The nanobody covered a patch of ClpS, the adapter protein of the ATP-dependent Clp protease, where a helical face of mixed polar and hydrophobic residues met an acidic loop. Nothing was measured in a laboratory: structures and outcomes alike were computed.

Target sequence: MPRNTSHEHDHGLMVEASKPEVAPPPRYQVLLLNDDYTPMDFVVTVLEQFFNLNLEQATQIMLHVHTRGRGVCGVYSREVAESKVAQVNEFSRMNQHPLLCTMEQA

Starting nanobody: QVQLVESGGGLVQPGGSLRLSCAASGFTFSSYAMTWVRQAPGKGPEWIATILKSGLTGYDDSTKGRFTISRDNAKNTLYLQMTSLKPEDTALYYCAKLDFEKGFSFEESIDYRGPGTQVTVSS

In silico complex, binder last:
């Protein structure tokens, strides 16, 4: 049964499944936070590996993290943002860096 | 005895262009990232752009597209090409040598800075 659609169409779960082209779902920006210990080349590696950025894009964001204390890595649905945050933080700890990734509603 | 000496500032009309230079000595220039910072009276320092030893760059959003950082390692010189200048670009512009072993925050990474060159954008 349809629905015709929604939530992009989705399914079966919640009260709201009715107006597909209405307001889009909330988006979340994923951020890296600067610290005094994580090397800049590691930050670039994270940006390339987890956020589909090329070297020039990753370097620009790394320099914003370095200079402004934080940098936006991308904007995603809630579930994708949560997954990116978890993957980056796990990767950072496995490599013994304190780099913190977080998210906030865009 | 690291020295950084900026030049090329001056008075320019809105819409004009200037090219700043920063002559470096006393260290292996090609081994360090370099940055431009500006400071207007009564304001805190404002990051403009950084160029890494690889040549990769990053810019503050307010100057991206109007300003271009570059380096010539053979001449030990850092440049800032400024175009489409506005009165709010009026400031003392200085270059700085970055050393990421001193720390990874921007302020901690600044190892040396020059005395600066004044840019005044006014009709």
């Amino acid at each position: 049964m349809p629905r015709n659609t929604s939530h992009e169409h989705d399914h079966g779960l919640m009260v709201e499944a009715s107006k597909p082209e209405v307001a889009p779902p909330p988006r979340y920006q994923v951020l890296l936070l600067n610290d005094d210990y994580t090397p800049m080349d590691f930050v670039v590696t994270v940006l390339e590996q987890f956020f589909n950025l090329n070297l020039e894009q990753a370097t620009q964001i790394m320099l914003h993290v370095h200079t402004r204390g934080r940098g936006v890595c991308g904007v995603y649905s809630r579930e994708v943002a949560e997954s990116k945050v978890a993957q980056v933080n796990e990767f950072s700890r496995m490599n013994q860096h304190p780099l913190l990734c977080t998210m906030e509603q865009a | 005895q690291v020295q950084l000496v900026e030049s090329g500032g001056g008075l320019v009309q809105p819409g004009g262009s200037l090219r700043l230079s920063c002559a470096a000595s006393g260290f292996t220039f090609s081994s360090y990232a370099m940055t431009w910072v500006r400071q207007a009276p009564g304001k805190g320092p404002e990051w403009i752009a950084t160029i890494l030893k690889s040549g990769l760059t990053g810019y503050d959003d307010s100057t991206k597209g109007r300003f271009t950082i570059s380096r010539d390692n053979a001449k030990n010189t850092l440049y800032l090409q400024m175009t489409s200048l506005k009165p709010e670009d009026t400031a003392l512009y200085y270059c700085a040598k970055l050393d990421f072993e001193k720390g990874f925050s921007f302020e901690e990474s600044i190892d040396y800075r020059g005395p600066g060159t004044q840019v005044t954008v006014s009709s």

Numbering ran sequentially along each chain, without an antibody scheme. Initially, the binder's framework and CDR2 lay along the target's helix from Leu55 to Arg68, while CDR3 reached target His66 and the loop around Asp36. This design was the first running best.

The first variant combined Leu52Phe, Phe104Glu and Ser109Thr. Leu52, in CDR2, only grazed the helix. In CDR3, Phe104 rested against target Asp36, Tyr37, Pro39 and Met40, and Ser109 hydrogen-bonded to target His66. The variant came out far behind in the prediction, with no reliable binding pose. Glutamate may have been repelled by the acidic loop, though its effect was not isolated.

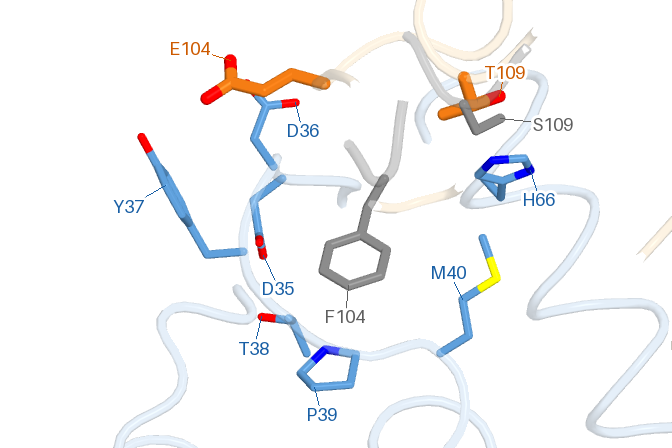
Phe104Glu and Ser109Thr are overlaid on the earlier pose near target Asp36 and His66, with old side chains gray, new ones orange and target residues blue. Dashes in these pictures mark polar contacts in a single prediction; only those that persist from model to model count as bonds in the text.

Next came Leu56Phe, Thr57Ala and Ser105Gly. In CDR2, Leu56 packed against target Leu55 and Thr59, while Thr57, like CDR3's Ser105, made only glancing contact. The prediction put this combination far behind and could not place it confidently. Extra bulk at the helix or a floppier CDR3 could have contributed.

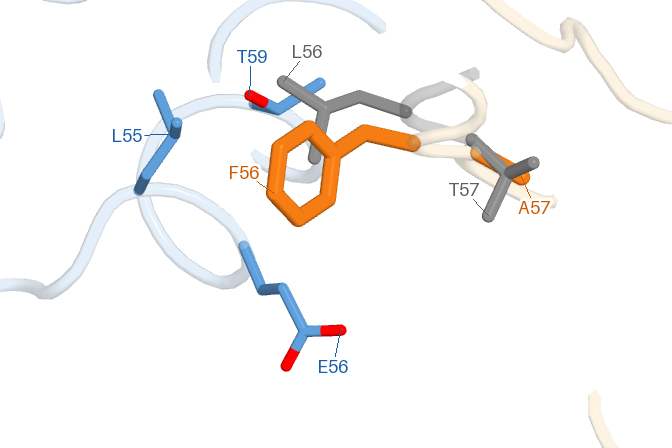
Leu56Phe and Thr57Ala appear with target Leu55, Glu56 and Thr59.

Another variant joined Leu56Phe to Gly58Asn and Phe106Met. Gly58 skimmed target Gln60 and Leu63; Phe106 lay on target His66 and Thr67, sharing a backbone hydrogen bond with the histidine. It came out far behind, and without a dependable pose, contacts could not explain why.

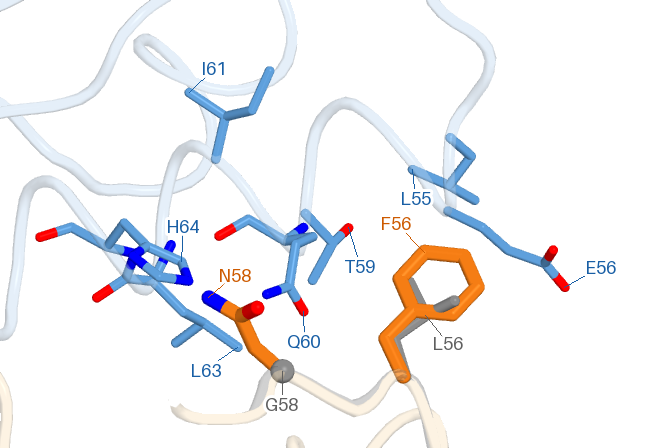
Leu56Phe and Gly58Asn are overlaid on the earlier pose near target Thr59 and Leu63.

Tyr59Phe, Phe104Arg and Ser109Tyr changed three hydrogen-bonding residues: Tyr59's backbone reached target Gln60 and His64, Phe104's reached Asn34 and His66, and Ser109 also met His66. The result fell far behind in the prediction. Phe59 kept its bonds and Arg104 formed a salt bridge with target Asp36, but Tyr109 merely leaned on target His66, and Phe106 lost its backbone bond there. The charge pair apparently could not offset the disruption.

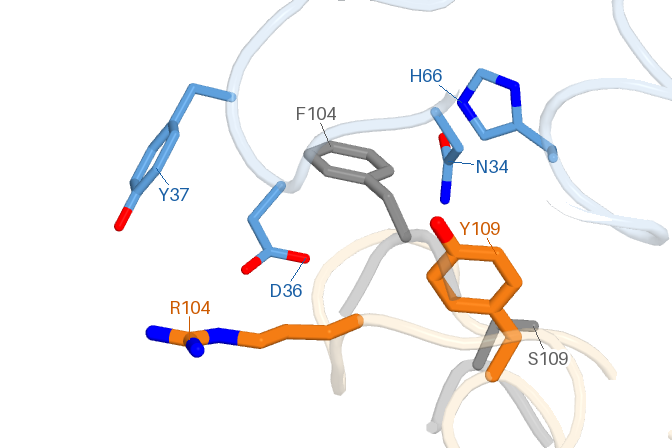
Phe104Arg and Ser109Tyr appear near target Asp36 and His66, with the old binder overlaid on the new pose.

Ser109Leu alone replaced the serine bonded to target His66. It came out far behind, with its placement uncertain. The position probably needed a small polar side chain, and leucine added bulk while removing the hydroxyl.

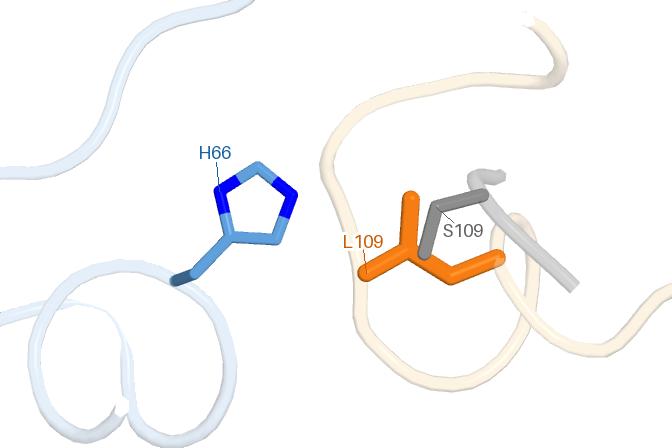
Ser109Leu is shown beside target His66.

Leu52Lys, Gly58Ala and Tyr59Gly altered two light CDR2 contacts near target Leu63 and the residue bonded to target Gln60 and His64. The prediction left them far behind, without a convincing pose. A charge beside hydrophobic residues, crowding or a loosened backbone could each have hurt.

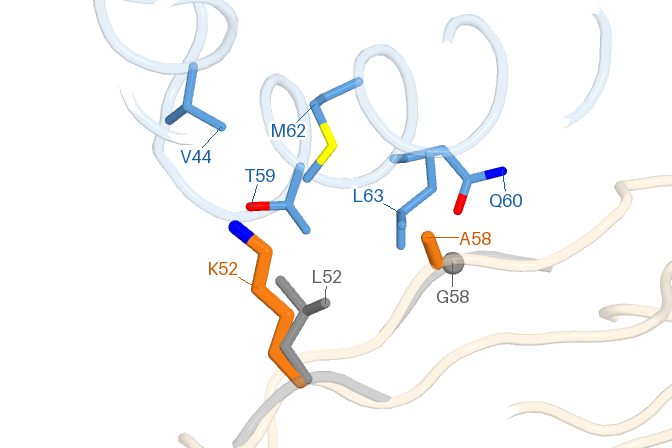
Leu52Lys and Gly58Ala are overlaid on the earlier pose near target Met62 and Leu63.

Leu56Tyr exchanged the leucine on target Leu55 and Thr59 for an aromatic residue, and came out behind. Tyrosine also reached target Glu56, and binder Leu52 settled against target Thr59. These added contacts did not explain the loss; perhaps the flat ring fitted less well.

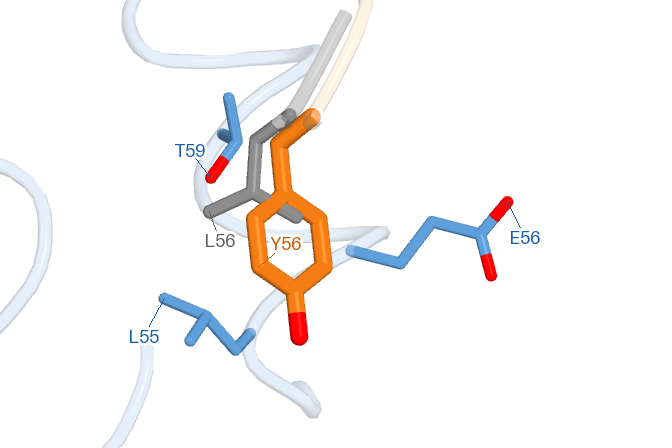
Leu56Tyr appears with target Leu55, Glu56 and Thr59.

Gly58Ala added a methyl group where glycine had skimmed target Gln60 and Leu63. This variant finished far behind in the prediction and lacked a trustworthy pose. Either there was little room for a side chain, or the backbone may have required glycine's freedom.

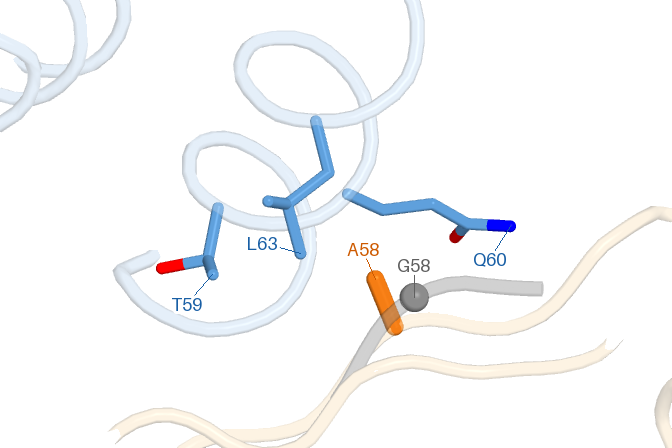
Gly58Ala is shown near target Thr59, Gln60 and Leu63.

Gly103Leu and Phe106Trp enlarged two CDR3 residues, the first without steady target contact, the second lying on target His66 and Thr67. The pair came out ahead in the prediction and became the running best. Leu103 packed against target Val43 and His66 and made backbone hydrogen bonds with target Asp36 and Thr38. Trp106 kept the packing but not the backbone bond. Leucine plausibly filled a hydrophobic recess, although neither mutation was tested alone here.

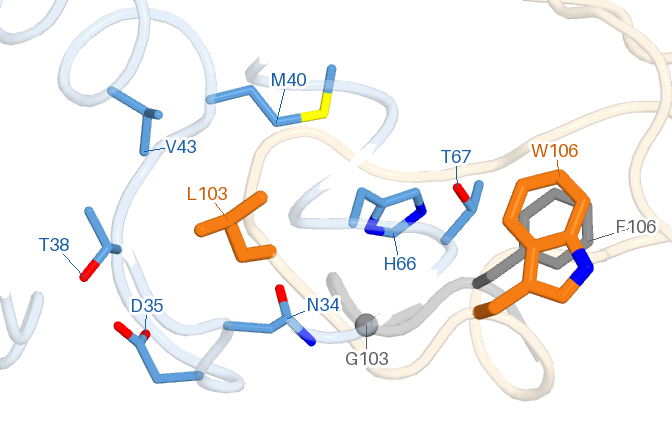
Gly103Leu and Phe106Trp appear near target Val43 and His66, with the old binder overlaid on the new pose.

On that background came Leu56Asp, Tyr59Asn and Leu103Pro. Leu56 now touched target Glu56 as well, Tyr59 still bonded to the helix, and Leu103 to the loop. The variant came out far behind and could not be positioned reliably. Aspartate may have repelled target Glu56, and proline lacked a backbone hydrogen to donate.

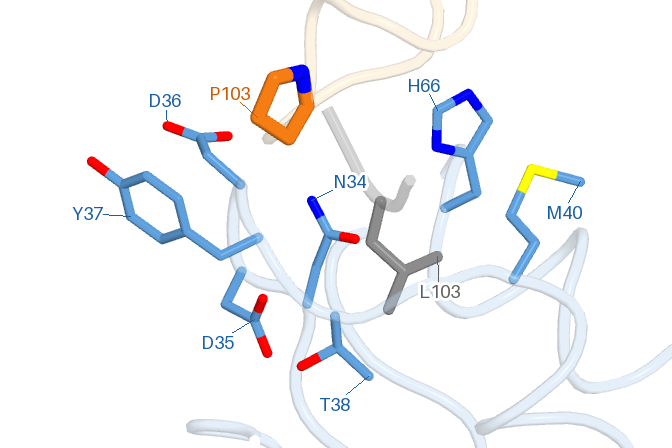
Leu103Pro is overlaid on the earlier pose near target Asp36 and Thr38.

Phe104Trp, Trp106Pro and Glu108Gln followed. Phe104 had rested on target Asp36, Trp106 on target His66 and Thr67, and Glu108 had sat near the like charge of Asp36. In the prediction they landed far behind. The packing partners persisted and the charge conflict disappeared, so contacts offered no explanation; proline may have strained CDR3.

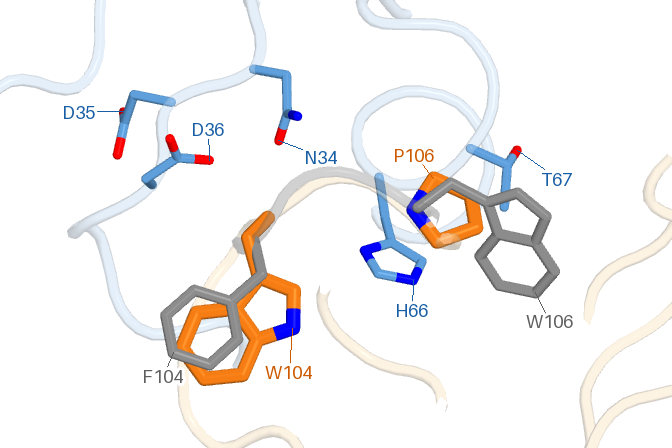
Phe104Trp and Trp106Pro appear with target Asp36, His66 and Thr67.

Phe100Leu shrank a CDR3 residue lying against target Met40 and His66. It came out about level and was not kept. Leucine retained both contacts, suggesting that the ring was dispensable.

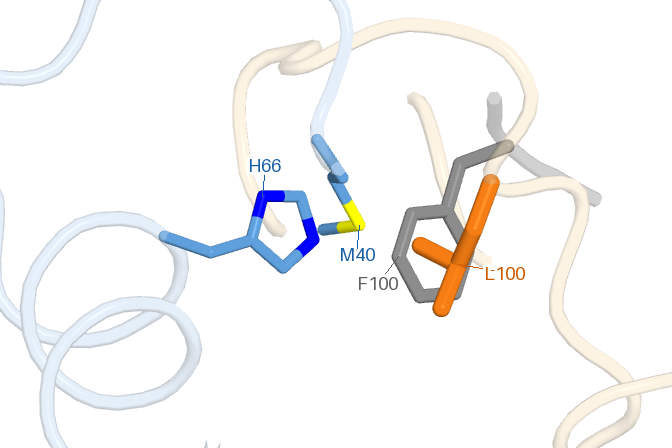
Phe100Leu is shown with target Met40 and His66.

Leu56Asn put a similarly sized polar residue where leucine had covered target Leu55, Glu56 and Thr59. The prediction placed it far behind. Asparagine packed only against target Leu55, so hydrophobic character probably mattered here alongside shape.

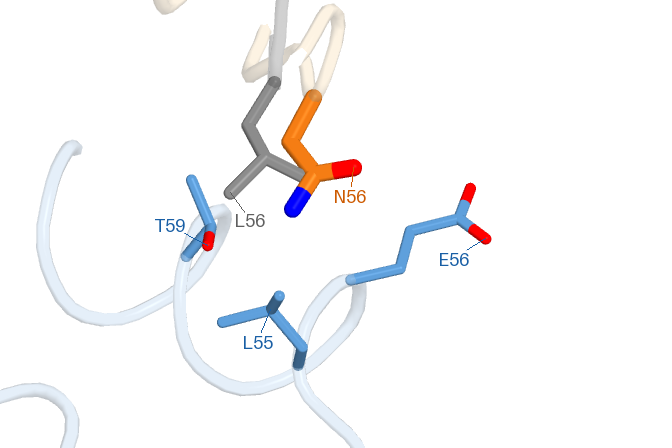
Leu56Asn appears beside target Leu55, Glu56 and Thr59.

Tyr59Phe, Phe100Tyr and the reversion Trp106Phe came together. The old residues had contacted target Gln60 and His64, Met40 and His66, and His66 and Thr67, respectively. This variant came out ahead, and all three mutations entered the running best. Phe59 and Phe106 preserved their contacts, whereas Tyr100 had no steady partner. Binder Glu101 now packed against target Met40, Leu103 gained packing against target Asp35 and Thr38, and Leu56 left target Glu56. CDR3 may have seated better, but no single mutation could be credited.

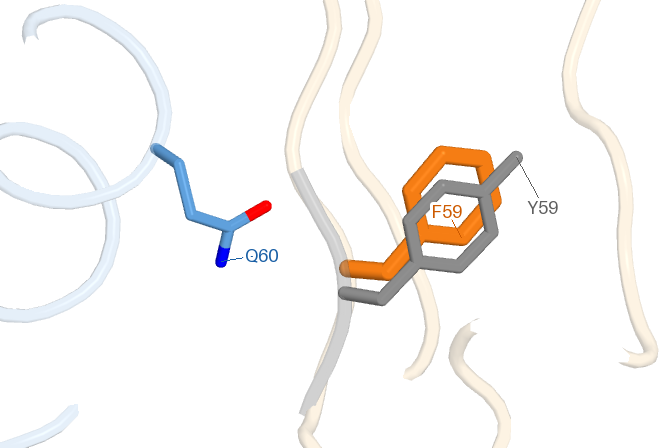
Tyr59Phe is shown with target Gln60.

Phe106Trp was then tried alone, again enlarging the ring on target His66 and Thr67. It was roughly level in the prediction, so phenylalanine stayed. Tryptophan added a backbone bond to target His66, yet either ring seemed sufficient, hinting that Leu103 had driven the earlier gain.

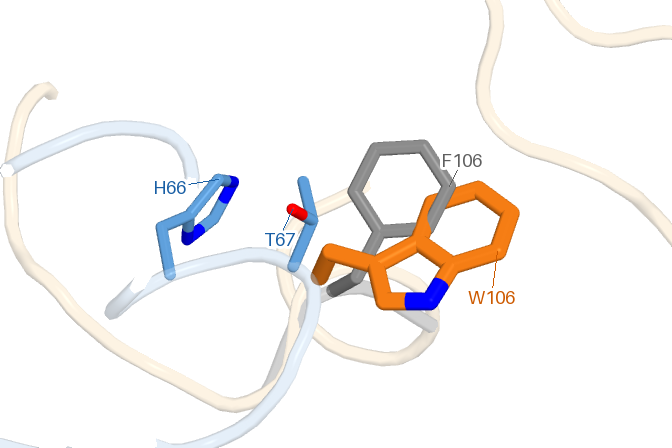
Phe106Trp appears with target His66 and Thr67.

Phe104Gly removed the ring resting on target Asp36, at a position whose backbone bonded to target Asn34, Asp35 and His66. It came out ahead in the prediction and became the running best. Glycine kept the first two bonds, binder Lys102 gained one to the backbone of target Asp36, and binder Glu108 no longer sat near that aspartate, although Leu103 lost contact with target Met62. With Leu103 in place, shedding the ring may have let CDR3 follow the loop more comfortably.

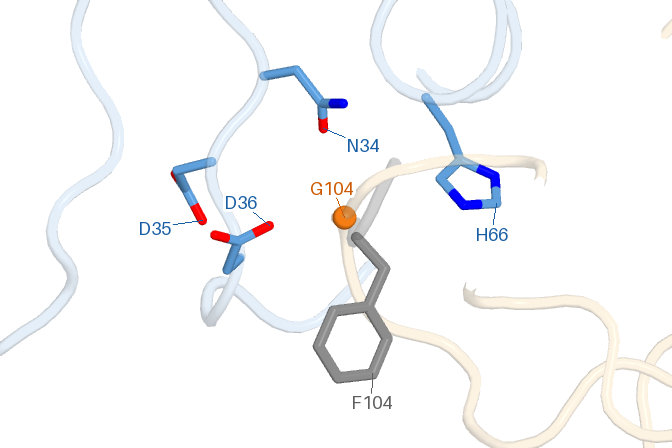
Phe104Gly is shown near target Asn34, Asp35, Asp36 and His66.

Thr57Asp and Leu103Pro changed a threonine grazing the helix and a leucine by now surrounded by target Asn34, Asp35, Thr38, Val43, Val65 and His66. They came out far behind. Asp57 remained peripheral, while Pro103 lay against target Tyr37, Thr38 and Pro39 without leucine's backbone bond. Binder Glu101 and Lys102 lost their bonds too, and Glu108 again approached target Asp36. Proline was the likelier cause, though it was not isolated.

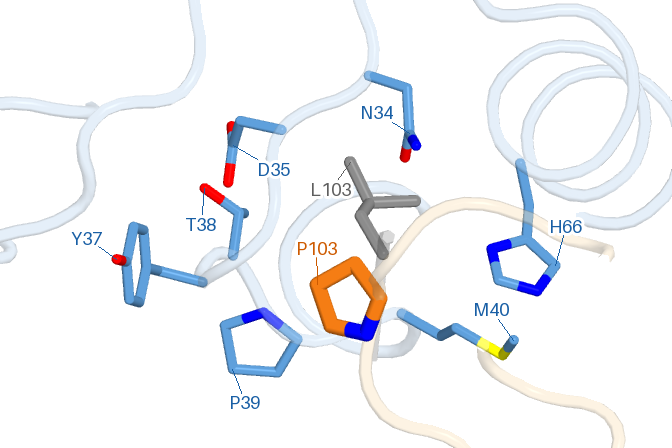
Leu103Pro appears with target Tyr37, Thr38 and Pro39.

The best design overall carried Tyr59Phe, Phe100Tyr, Gly103Leu and Phe104Gly. It came out far ahead of the start, with a confidently predicted interface.

Final nanobody: QVQLVESGGGLVQPGGSLRLSCAASGFTFSSYAMTWVRQAPGKGPEWIATILKSGLTGFDDSTKGRFTISRDNAKNTLYLQMTSLKPEDTALYYCAKLDYEKLGSFEESIDYRGPGTQVTVSS

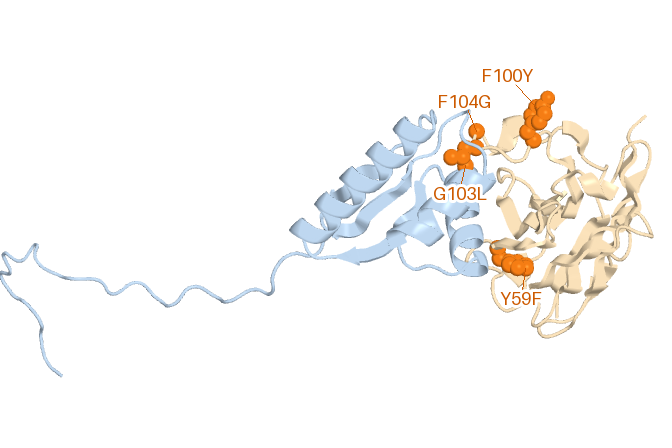
The final complex is shown with the target pale blue, the binder pale orange and side chains differing from the start as orange spheres.

Against ClpS, the predictions favored a binder with leucine at 103 reaching target Val43 and Val65, glycine beside it at 104, and backbone hydrogen bonds along the acidic loop. Around target His66, they favored phenylalanine or tryptophan at 106 and a small hydrogen-bonding serine at 109. Along the helix, they favored hydrophobic leucine at 56 and glycine at 58, with position 59 bonding through its backbone. Binder Trp47 and Thr50 packed against target Leu63, and binder Asp60 and Asp61 paired with target Arg68, but these were never varied. The predictions argued against polar or aromatic residues at 56, a side chain at 58, bulk at 109 and, from combined mutations only, proline at 103 or 106.